Interviewer: The surface this nanobody covers on serine acetyltransferase is a patch of strands and loops, with valines, an isoleucine and prolines among polar side chains. The target sequence is: MWAIALRKREHRWLAKRVKQLNSFLYHNSLAAGGDVSPDVYLGHHGLGTVVHDNVTIGRRVRIWQNVTLSVRAPAGSPHRIIVGDDVMIGANAVVITPFEKSLHIGQGANIGAGAVVTHDVPAGATVVGVPAQVVREKTI

The starting nanobody is: QLQLVESGGGLVQAGGSMRLSCAASGSISDYVMGWHRQAPGKQRELVAAIFGGTTTYDDSVKGRFTISRDNTKNTVYLQMNSLKVEDTAVYYCARLDIDEGNKKYWGQGTQVTVSS

The predicted pose of the binder on its target:
């Protein structure tokens, strides 16, 4: 029993060291304690991308470069950013919670490049702009 | 109450450079700061935004404009290079207050005129 507990602690230490090396090599900050699906795609190896510890990333999520996912809450907070399955997050997007709030990005949502997301995004929706809004009319 | 004061606008020839400044009366360090512009007869549009180390730019200014900030001076900058006539607009500084329902605080604006 205690050997399993020690192995879990060693795994967490190793995960932190891998995170530090990845951040150094690719100029990103991917929290080792985050709940990130292993099939996440990181554009340009996650260059400039910062992911807070309190972020959950679902399956088949694609995140481009220079993205910030920030949970504005005290240490030990239960508040999280939840990124649903099949979400795409465009380059230079910011997802940021109100203080001590959680934020959910629904399954299959598309976060436009450079968008600043400050509230929940409905499943399948596309959002753009600062602050991000659901695209309702498209003029090109 | 927060005040944003833009400066640095004026007349410049096409191909020239100009730097805009936005002095804030309060902290900017934990906020999304941005520059918007409004050309005559057009809607106000985002030019650039910054939060932490993440910057974003409208496609029409990418590679020519650089947003930056100095948190110790509560000041946001817009360096504009290779200016074009279509960059002519009133430029507004903005602070996005996420905790107040995404309320934007606007400056008074500074005119930028690019002559051919």
């Amino acid at each position: 029993m205690w050997a399993i507990a020690l192995r879990k602690r060693e795994h967490r230490w190793l995960a932190k060291r891998v995170k530090q090396l990845n951040s150094f090599l690719y100029h990103n900050s991917l929290a080792a304690g985050g709940d990130v699906s292993p099939d996440v795609y990181l554009g340009h190896h996650g260059l400039g991308t910062v992911v807070h510890d309190n972020v959950t990333i679902g399956r088949r999520v694609r995140i481009w470069q220079n993205v910030t996912l920030s949970v504005r809450a005290p240490a030990g907070s239960p508040h999280r950013i939840i990124v649903g399955d099949d979400v795409m997050i465009g380059a230079n997007a910011v997802v940021i919670t109100p203080f001590e709030k959680s934020l959910h990005i629904g399954q299959g949502a598309n976060i436009g490049a450079g968008a600043v997301v400050t509230h929940d995004v409905p499943a399948g929706a596309t959002v753009v702009g600062v602050p991000a809004q659901v695209v309702r009319e498209k003029t090109i | 109450q927060l005040q944003l004061v833009e400066s640095g606008g004026g007349l410049v020839q096409a191909g020239g450079s100009m730097r805009l400044s936005c002095a804030a009366s309060g902290s900017i360090s934990d906020y999304v700061m941005g520059w918007h512009r409004q050309a005559p007869g057009k809607q106000r549009e985002l030019v650039a935004a910054i939060f932490g180390g993440t910057t974003t730019y409208d496609d029409s200014v990418k590679g020519r404009f650089t947003i930056s900030r100095d948190n110790t001076k509560n000041t946001v900058y817009l360096q504009m290079n290779s200016l074009k006539v279509e960059d002519t607009a009133v430029y507004y500084c903005a602070r996005l207050d996420i905790d107040e329902g995404n309320k934007k605080y606007w400056g008074q604006g500074t005119q930028v005129t690019v002559s051919s």

Designer: None of these binders has been made or assayed; the structures and binding effects are all predictions. Numbering runs sequentially along each chain, without an antibody scheme.

Interviewer: The first candidate combines T55Y in CDR2 with N102I in CDR3. T55 grazes target N92, while N102 hydrogen-bonds to target T118 and H119 and rests against T118 and P131. Would you call the result a stronger or weaker binder?

Designer: Much weaker, by prediction, so the starting design remains the running best. No reliable binding arrangement emerges. Isoleucine's side chain cannot make asparagine's hydrogen bonds, a plausible cause, although the bulky tyrosine may contribute.

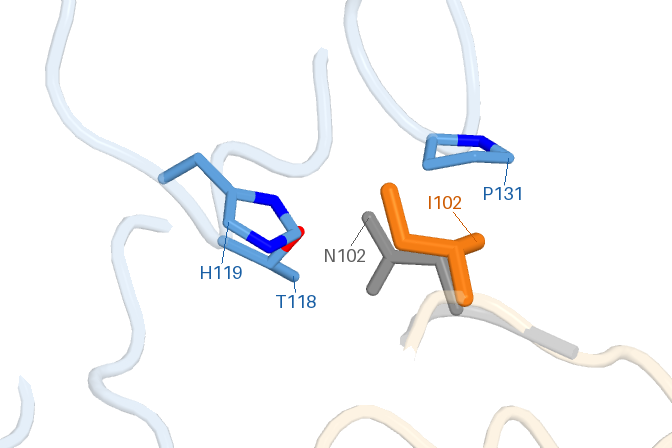
N102I beside target T118, H119 and P131, with the old side chain gray, the new one orange and target residues blue. Here and below, any dashes link polar atoms that lie close in one sampled model; the text goes by what most predictions agree on, which may be fewer bonds.

Interviewer: In CDR3, I98 lies against target I96, P98 and T118. Is binding lost with I98V?

Designer: No, predicted binding improves, and this becomes the running best. Valine keeps the same neighbours, and binder F51 gains contact with target S70. The smaller side chain may let the binder settle differently, but the contacts offer no firm explanation.

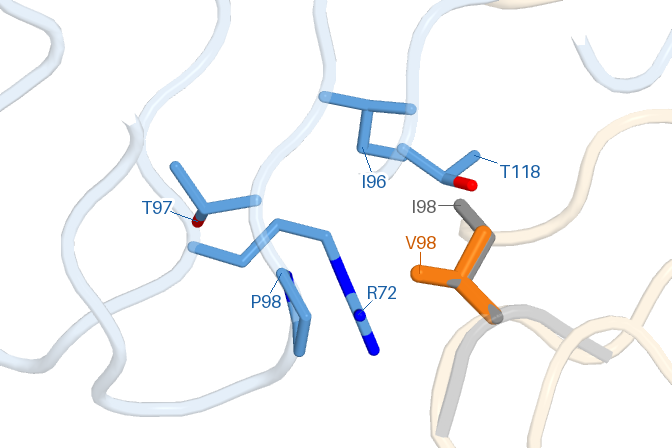
I98V with target I96, P98 and T118.

Interviewer: Binder F51 in CDR2 covers target strand residues T68, S70, V94 and I96, and binder L96 in CDR3 meets target P131. Is F51N with L96G better, worse or the same as the running best?

Designer: Far worse in the prediction, with no dependable placement on the target. Both substitutions remove hydrophobic surface that probably helps seat the binder, and their effects cannot be separated.

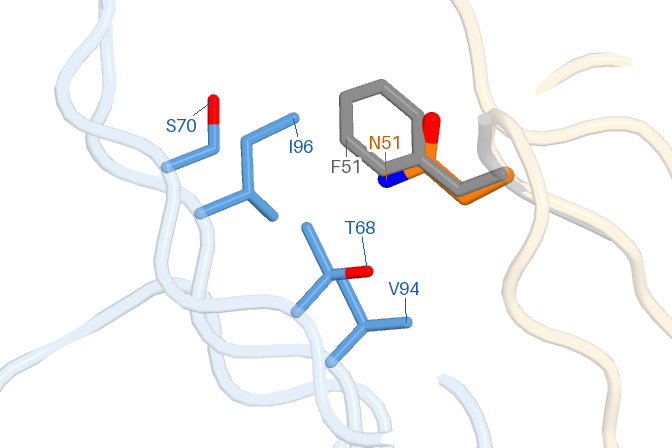
F51N laid onto the earlier design's pose, with target T68, S70, V94 and I96.

Interviewer: V32 in CDR1 touches target V116. T54 in CDR2 hydrogen-bonds to target T68 and the N66 backbone, and leans on N92 and V94. Is V32E with T54S an improvement or a regression?

Designer: A large predicted regression, leaving the bound position uncertain. Glutamate brings a charge beside a hydrophobic valine, while serine keeps threonine's hydroxyl but loses its methyl group. Either could be responsible.

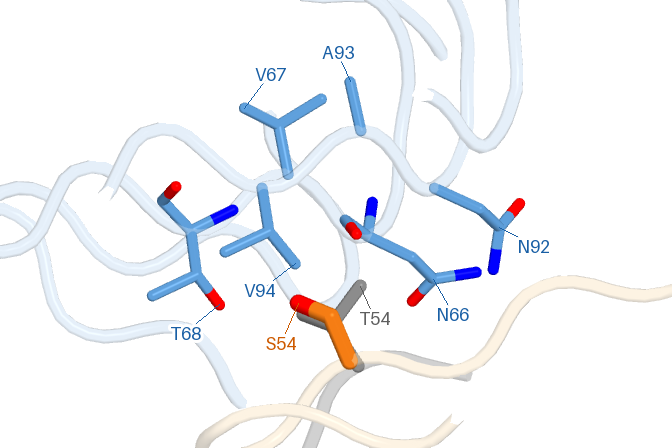
T54S overlaid on the earlier design's pose, with target N66, T68, N92 and V94.

Interviewer: Binder T55 now makes a backbone hydrogen bond to target N92, and K104 in CDR3 bonds to the backbone of target V130. Sort T55K with K104F into stronger binder, weaker binder or no change.

Designer: Stronger binder, as modelled, and both substitutions carry forward. K55 only brushes target N92, while F104 gives up the hydrogen bond and lies against target P131. Aromatic rings often sit well on proline, which may explain the gain, though this pair does not isolate it.

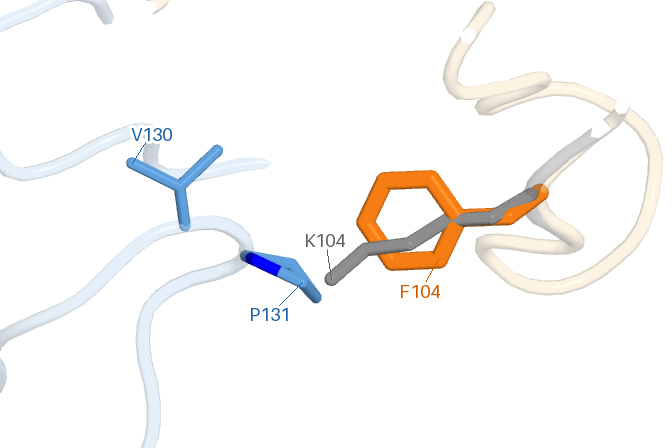
K104F with target V130 and P131.

Interviewer: Binder T54 bonds to target N66 and T68. In CDR3, D99 forms a salt bridge with target R72 and a hydrogen bond to the backbone of target F99. Suppose T54A and D99E were introduced. What would happen?

Designer: Binding would be expected to weaken. E99 keeps both interactions and adds packing against target F99, but A54 loses its hydrogen bonds and only skims its surroundings. That points toward the missing threonine, without clearing the glutamate.

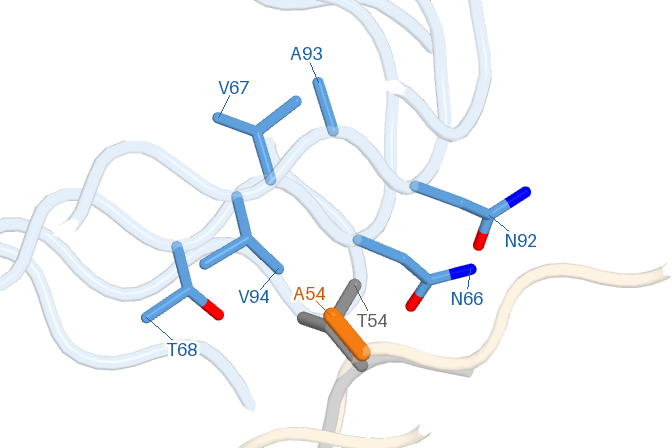
T54A among target N66, T68, N92, A93 and V94.

Interviewer: Binder F104 rests on target P131. Would F104Y make a stronger or weaker binder?

Designer: Neither; predicted binding is comparable, and phenylalanine stays. Tyrosine keeps the proline contact and adds a hydrogen bond to the target's V130 backbone. That bond may only repay the cost of taking a hydroxyl out of water.

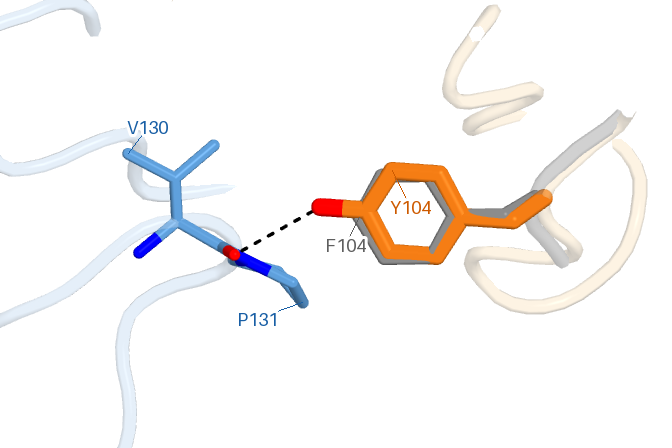
F104Y beside target V130 and P131.

Interviewer: Binder N102 still hydrogen-bonds to target T118 and H119. Is binding lost with N102H alone?

Designer: Yes, predicted binding declines sharply, and no convincing complex forms. Histidine can make hydrogen bonds, so polarity alone seems insufficient. Its ring may be too large, or may present its polar atoms in an unsuitable direction.

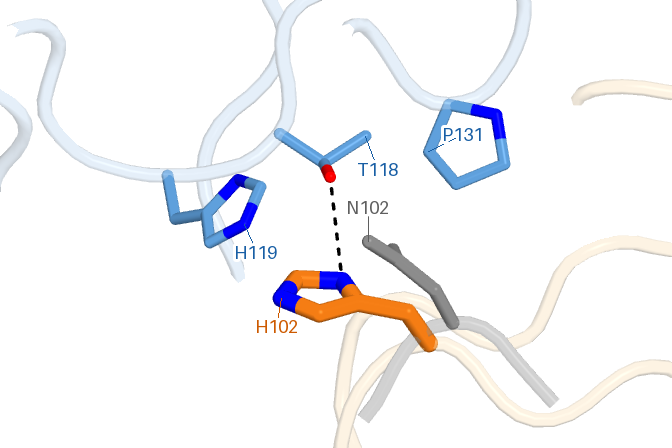
N102H with target T118, H119 and P131.

Interviewer: G53 in CDR2 has no steady partner, while N102 bonds to target T118 and H119. Is G53T with N102D better, worse or the same?

Designer: Better, by prediction, making it the running best. D102 preserves asparagine's contacts, and T53 lightly touches target G48, V50 and T68. Elsewhere, D30 in CDR1 gains packing and a salt bridge with target R72, and binder K55 makes a backbone hydrogen bond to target N92. Aspartate has nearly asparagine's shape and may accept hydrogen bonds more strongly, but neither substitution can take sole credit.

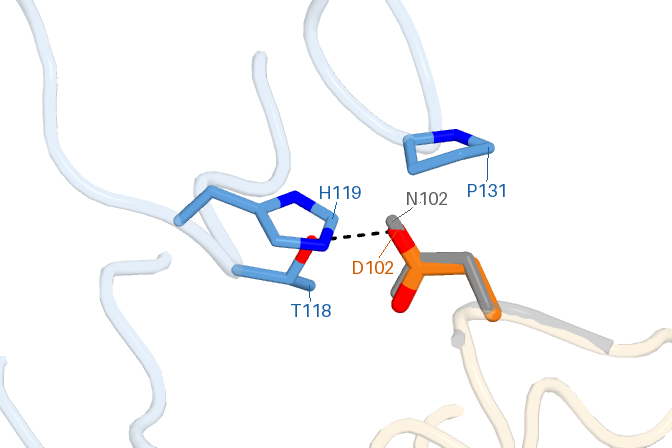
N102D beside target T118, H119 and P131.

Interviewer: D102 now holds those hydrogen bonds to target T118 and H119. Is D102V an improvement or a regression?

Designer: A predicted regression. Valine sits against target H119 and P131 but makes neither bond, and binder D30 loses its hold on target R72. A compact hydrophobic side chain apparently fits here without replacing the polar interactions.

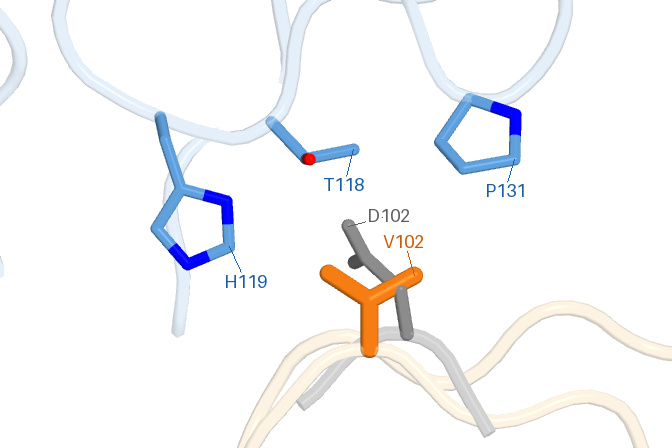
D102V with target T118, H119 and P131.

Interviewer: Binder K55 has its backbone bond to target N92, and binder D99 engages target R72 and the F99 backbone. Where does K55L with D99Y belong: stronger, weaker or no change?

Designer: Much weaker, as computed, with no trustworthy arrangement to inspect. Tyrosine removes the charge facing the arginine and adds considerable bulk, which may disrupt that loop contact. The leucine's share is unknown.

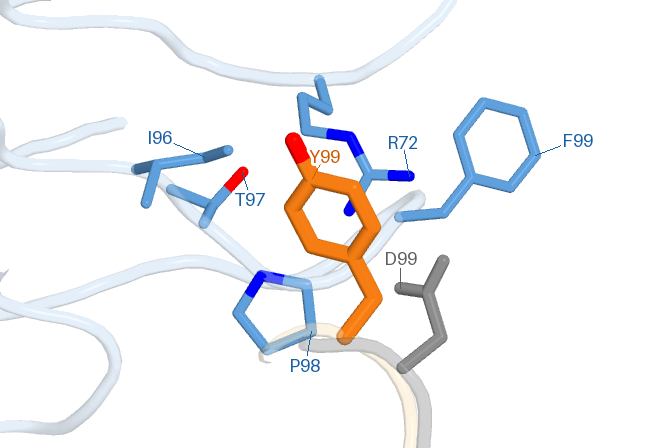
D99Y laid onto the earlier design's pose, with target R72, P98 and F99.

Interviewer: Binder L96 touches target P131. Suppose L96Y were introduced. What would happen to binding?

Designer: It is predicted to weaken greatly, and the binder finds no clear seat. Although target P131 accommodates an aromatic ring from binder position 104, position 96 probably lacks room for one, or a partner for tyrosine's hydroxyl.

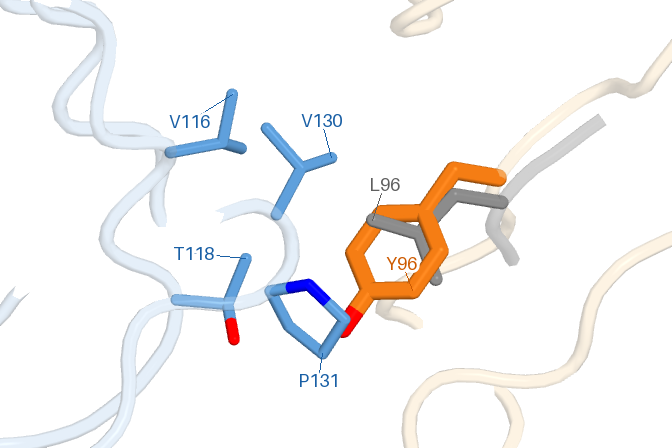
L96Y among target V116, T118, V130 and P131.

Interviewer: Binder F104 also contacts that proline. If F104S were made, would you call it stronger or weaker?

Designer: Weaker, in the prediction. Serine makes no lasting target contact. Binder D99 gains packing against target F99, while binder D30 loses target R72. Since tyrosine performs like phenylalanine here, the likely cost is losing the ring against the proline.

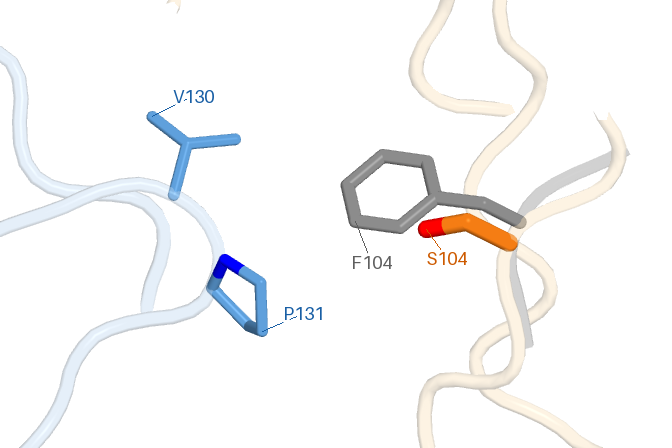
F104S with target V130 and P131.

Interviewer: Binder V98 sits against target I96, P98 and T118. Is binding lost with V98I, which restores the starting residue?

Designer: No, predicted binding is preserved, and the running best keeps valine. Isoleucine touches the same residues, though binder D30 loses its contacts with target R72. Valine's earlier advantage may depend on the surrounding sequence, and the D30 salt bridge appears dispensable.

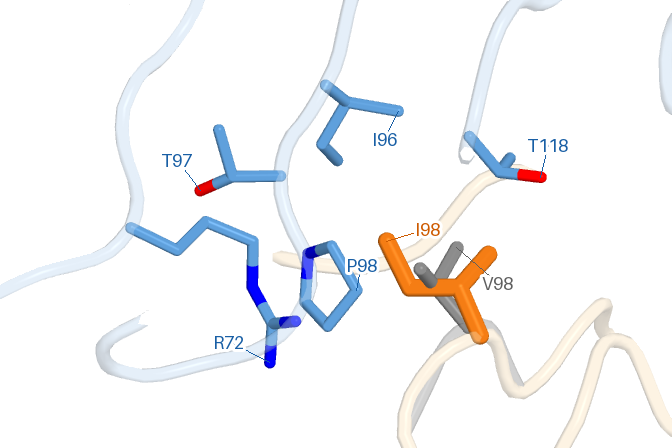
V98I beside target I96, P98 and T118.

Interviewer: Binder D102 bonds to target T118 and H119, next to P131. Is D102F better, worse or the same as the running best?

Designer: Far worse, as modelled, with no credible docking position. Phenylalanine removes the hydrogen-bonding group and adds a large ring. Together with histidine's steep decline and valine's milder one, this suggests that space is limited here.

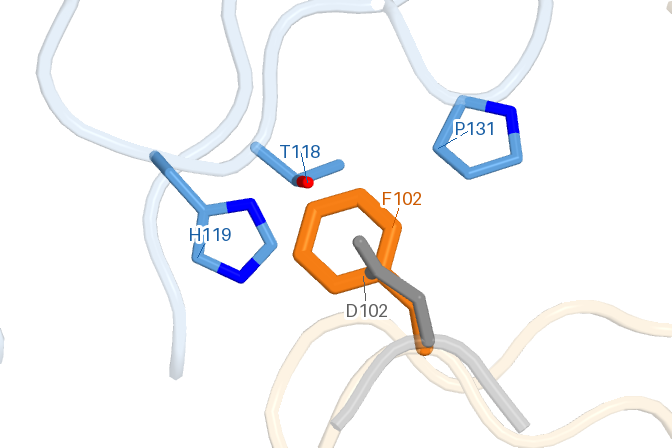
D102F overlaid on the earlier design's pose, with target T118, H119 and P131.

Interviewer: Binder T54 bonds to target N66 and T68 while nestling against N92 and V94. Is T54F an improvement or a regression?

Designer: A severe predicted regression, and the complex is too uncertain to assign contacts. The ring cannot supply threonine's hydrogen bonds and probably crowds a site suited to a small side chain.

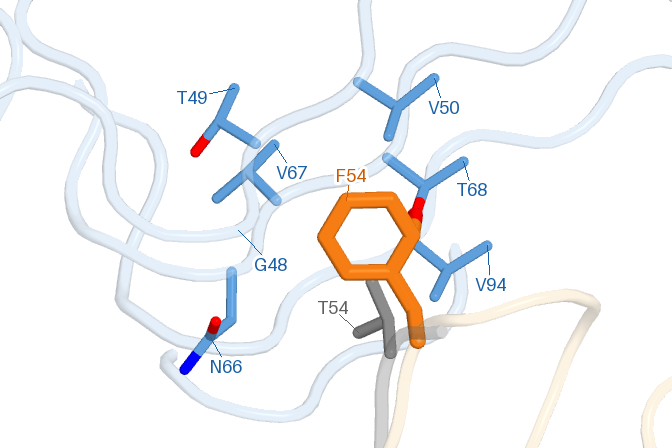
T54F among target G48, V50, N66, T68 and V94.

Interviewer: Binder D99 pairs with target R72 and bonds to the backbone of target F99. Sort D99S into stronger binder, weaker binder or no change.

Designer: No appreciable change is predicted, so aspartate stays. Serine hydrogen-bonds to both partners. Binder D30 trades its packing and salt bridge with target R72 for a backbone hydrogen bond. Hydrogen bonding at position 99 therefore seems sufficient without a negative charge.

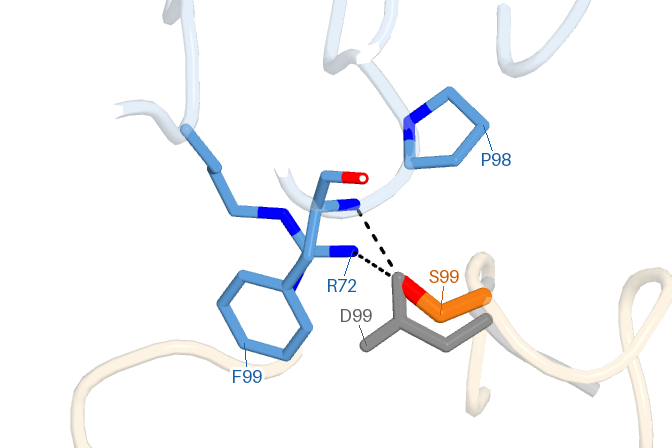
D99S with target R72, P98 and F99.

Interviewer: Which design comes out best overall?

Designer: The one carrying G53T, T55K, I98V, N102D and K104F. It is predicted to bind far better than the start, with moderate confidence in its modelled interface. Its sequence is: QLQLVESGGGLVQAGGSMRLSCAASGSISDYVMGWHRQAPGKQRELVAAIFGTTKTYDDSVKGRFTISRDNTKNTVYLQMNSLKVEDTAVYYCARLDVDEGDKFYWGQGTQVTVSS

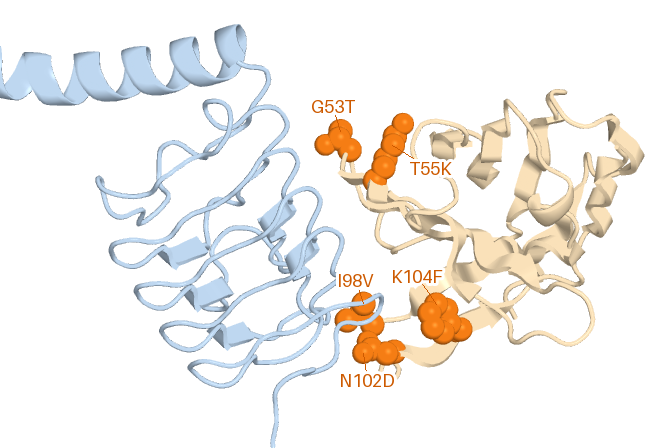
The whole final complex, with the target pale blue, the binder pale orange and side chains that differ from the start as orange spheres.

Interviewer: What does this target want from a binder?

Designer: The predictions favor hydrophobic coverage combined with compact hydrogen-bonding side chains. In CDR2, that means threonine at 54, bonding to target N66 and T68, beside F51 lying across the target's strands. Binder V32 covers target V116, although the evidence for both V32 and F51 comes from paired substitutions.

In CDR3, they favor leucine at 96 and phenylalanine or tyrosine at 104 against target P131, with valine or isoleucine at 98. Position 102 suits aspartate or asparagine facing target T118 and H119, and position 99 suits aspartate or serine facing target R72 and the F99 backbone.

They argue against rings at binder positions 54, 96 and 102, hydrophobic replacements at 102, and stripping the ring from 104. An extra hydrogen bond or salt bridge does not necessarily improve predicted binding; a side chain's fit to its site appears to matter more.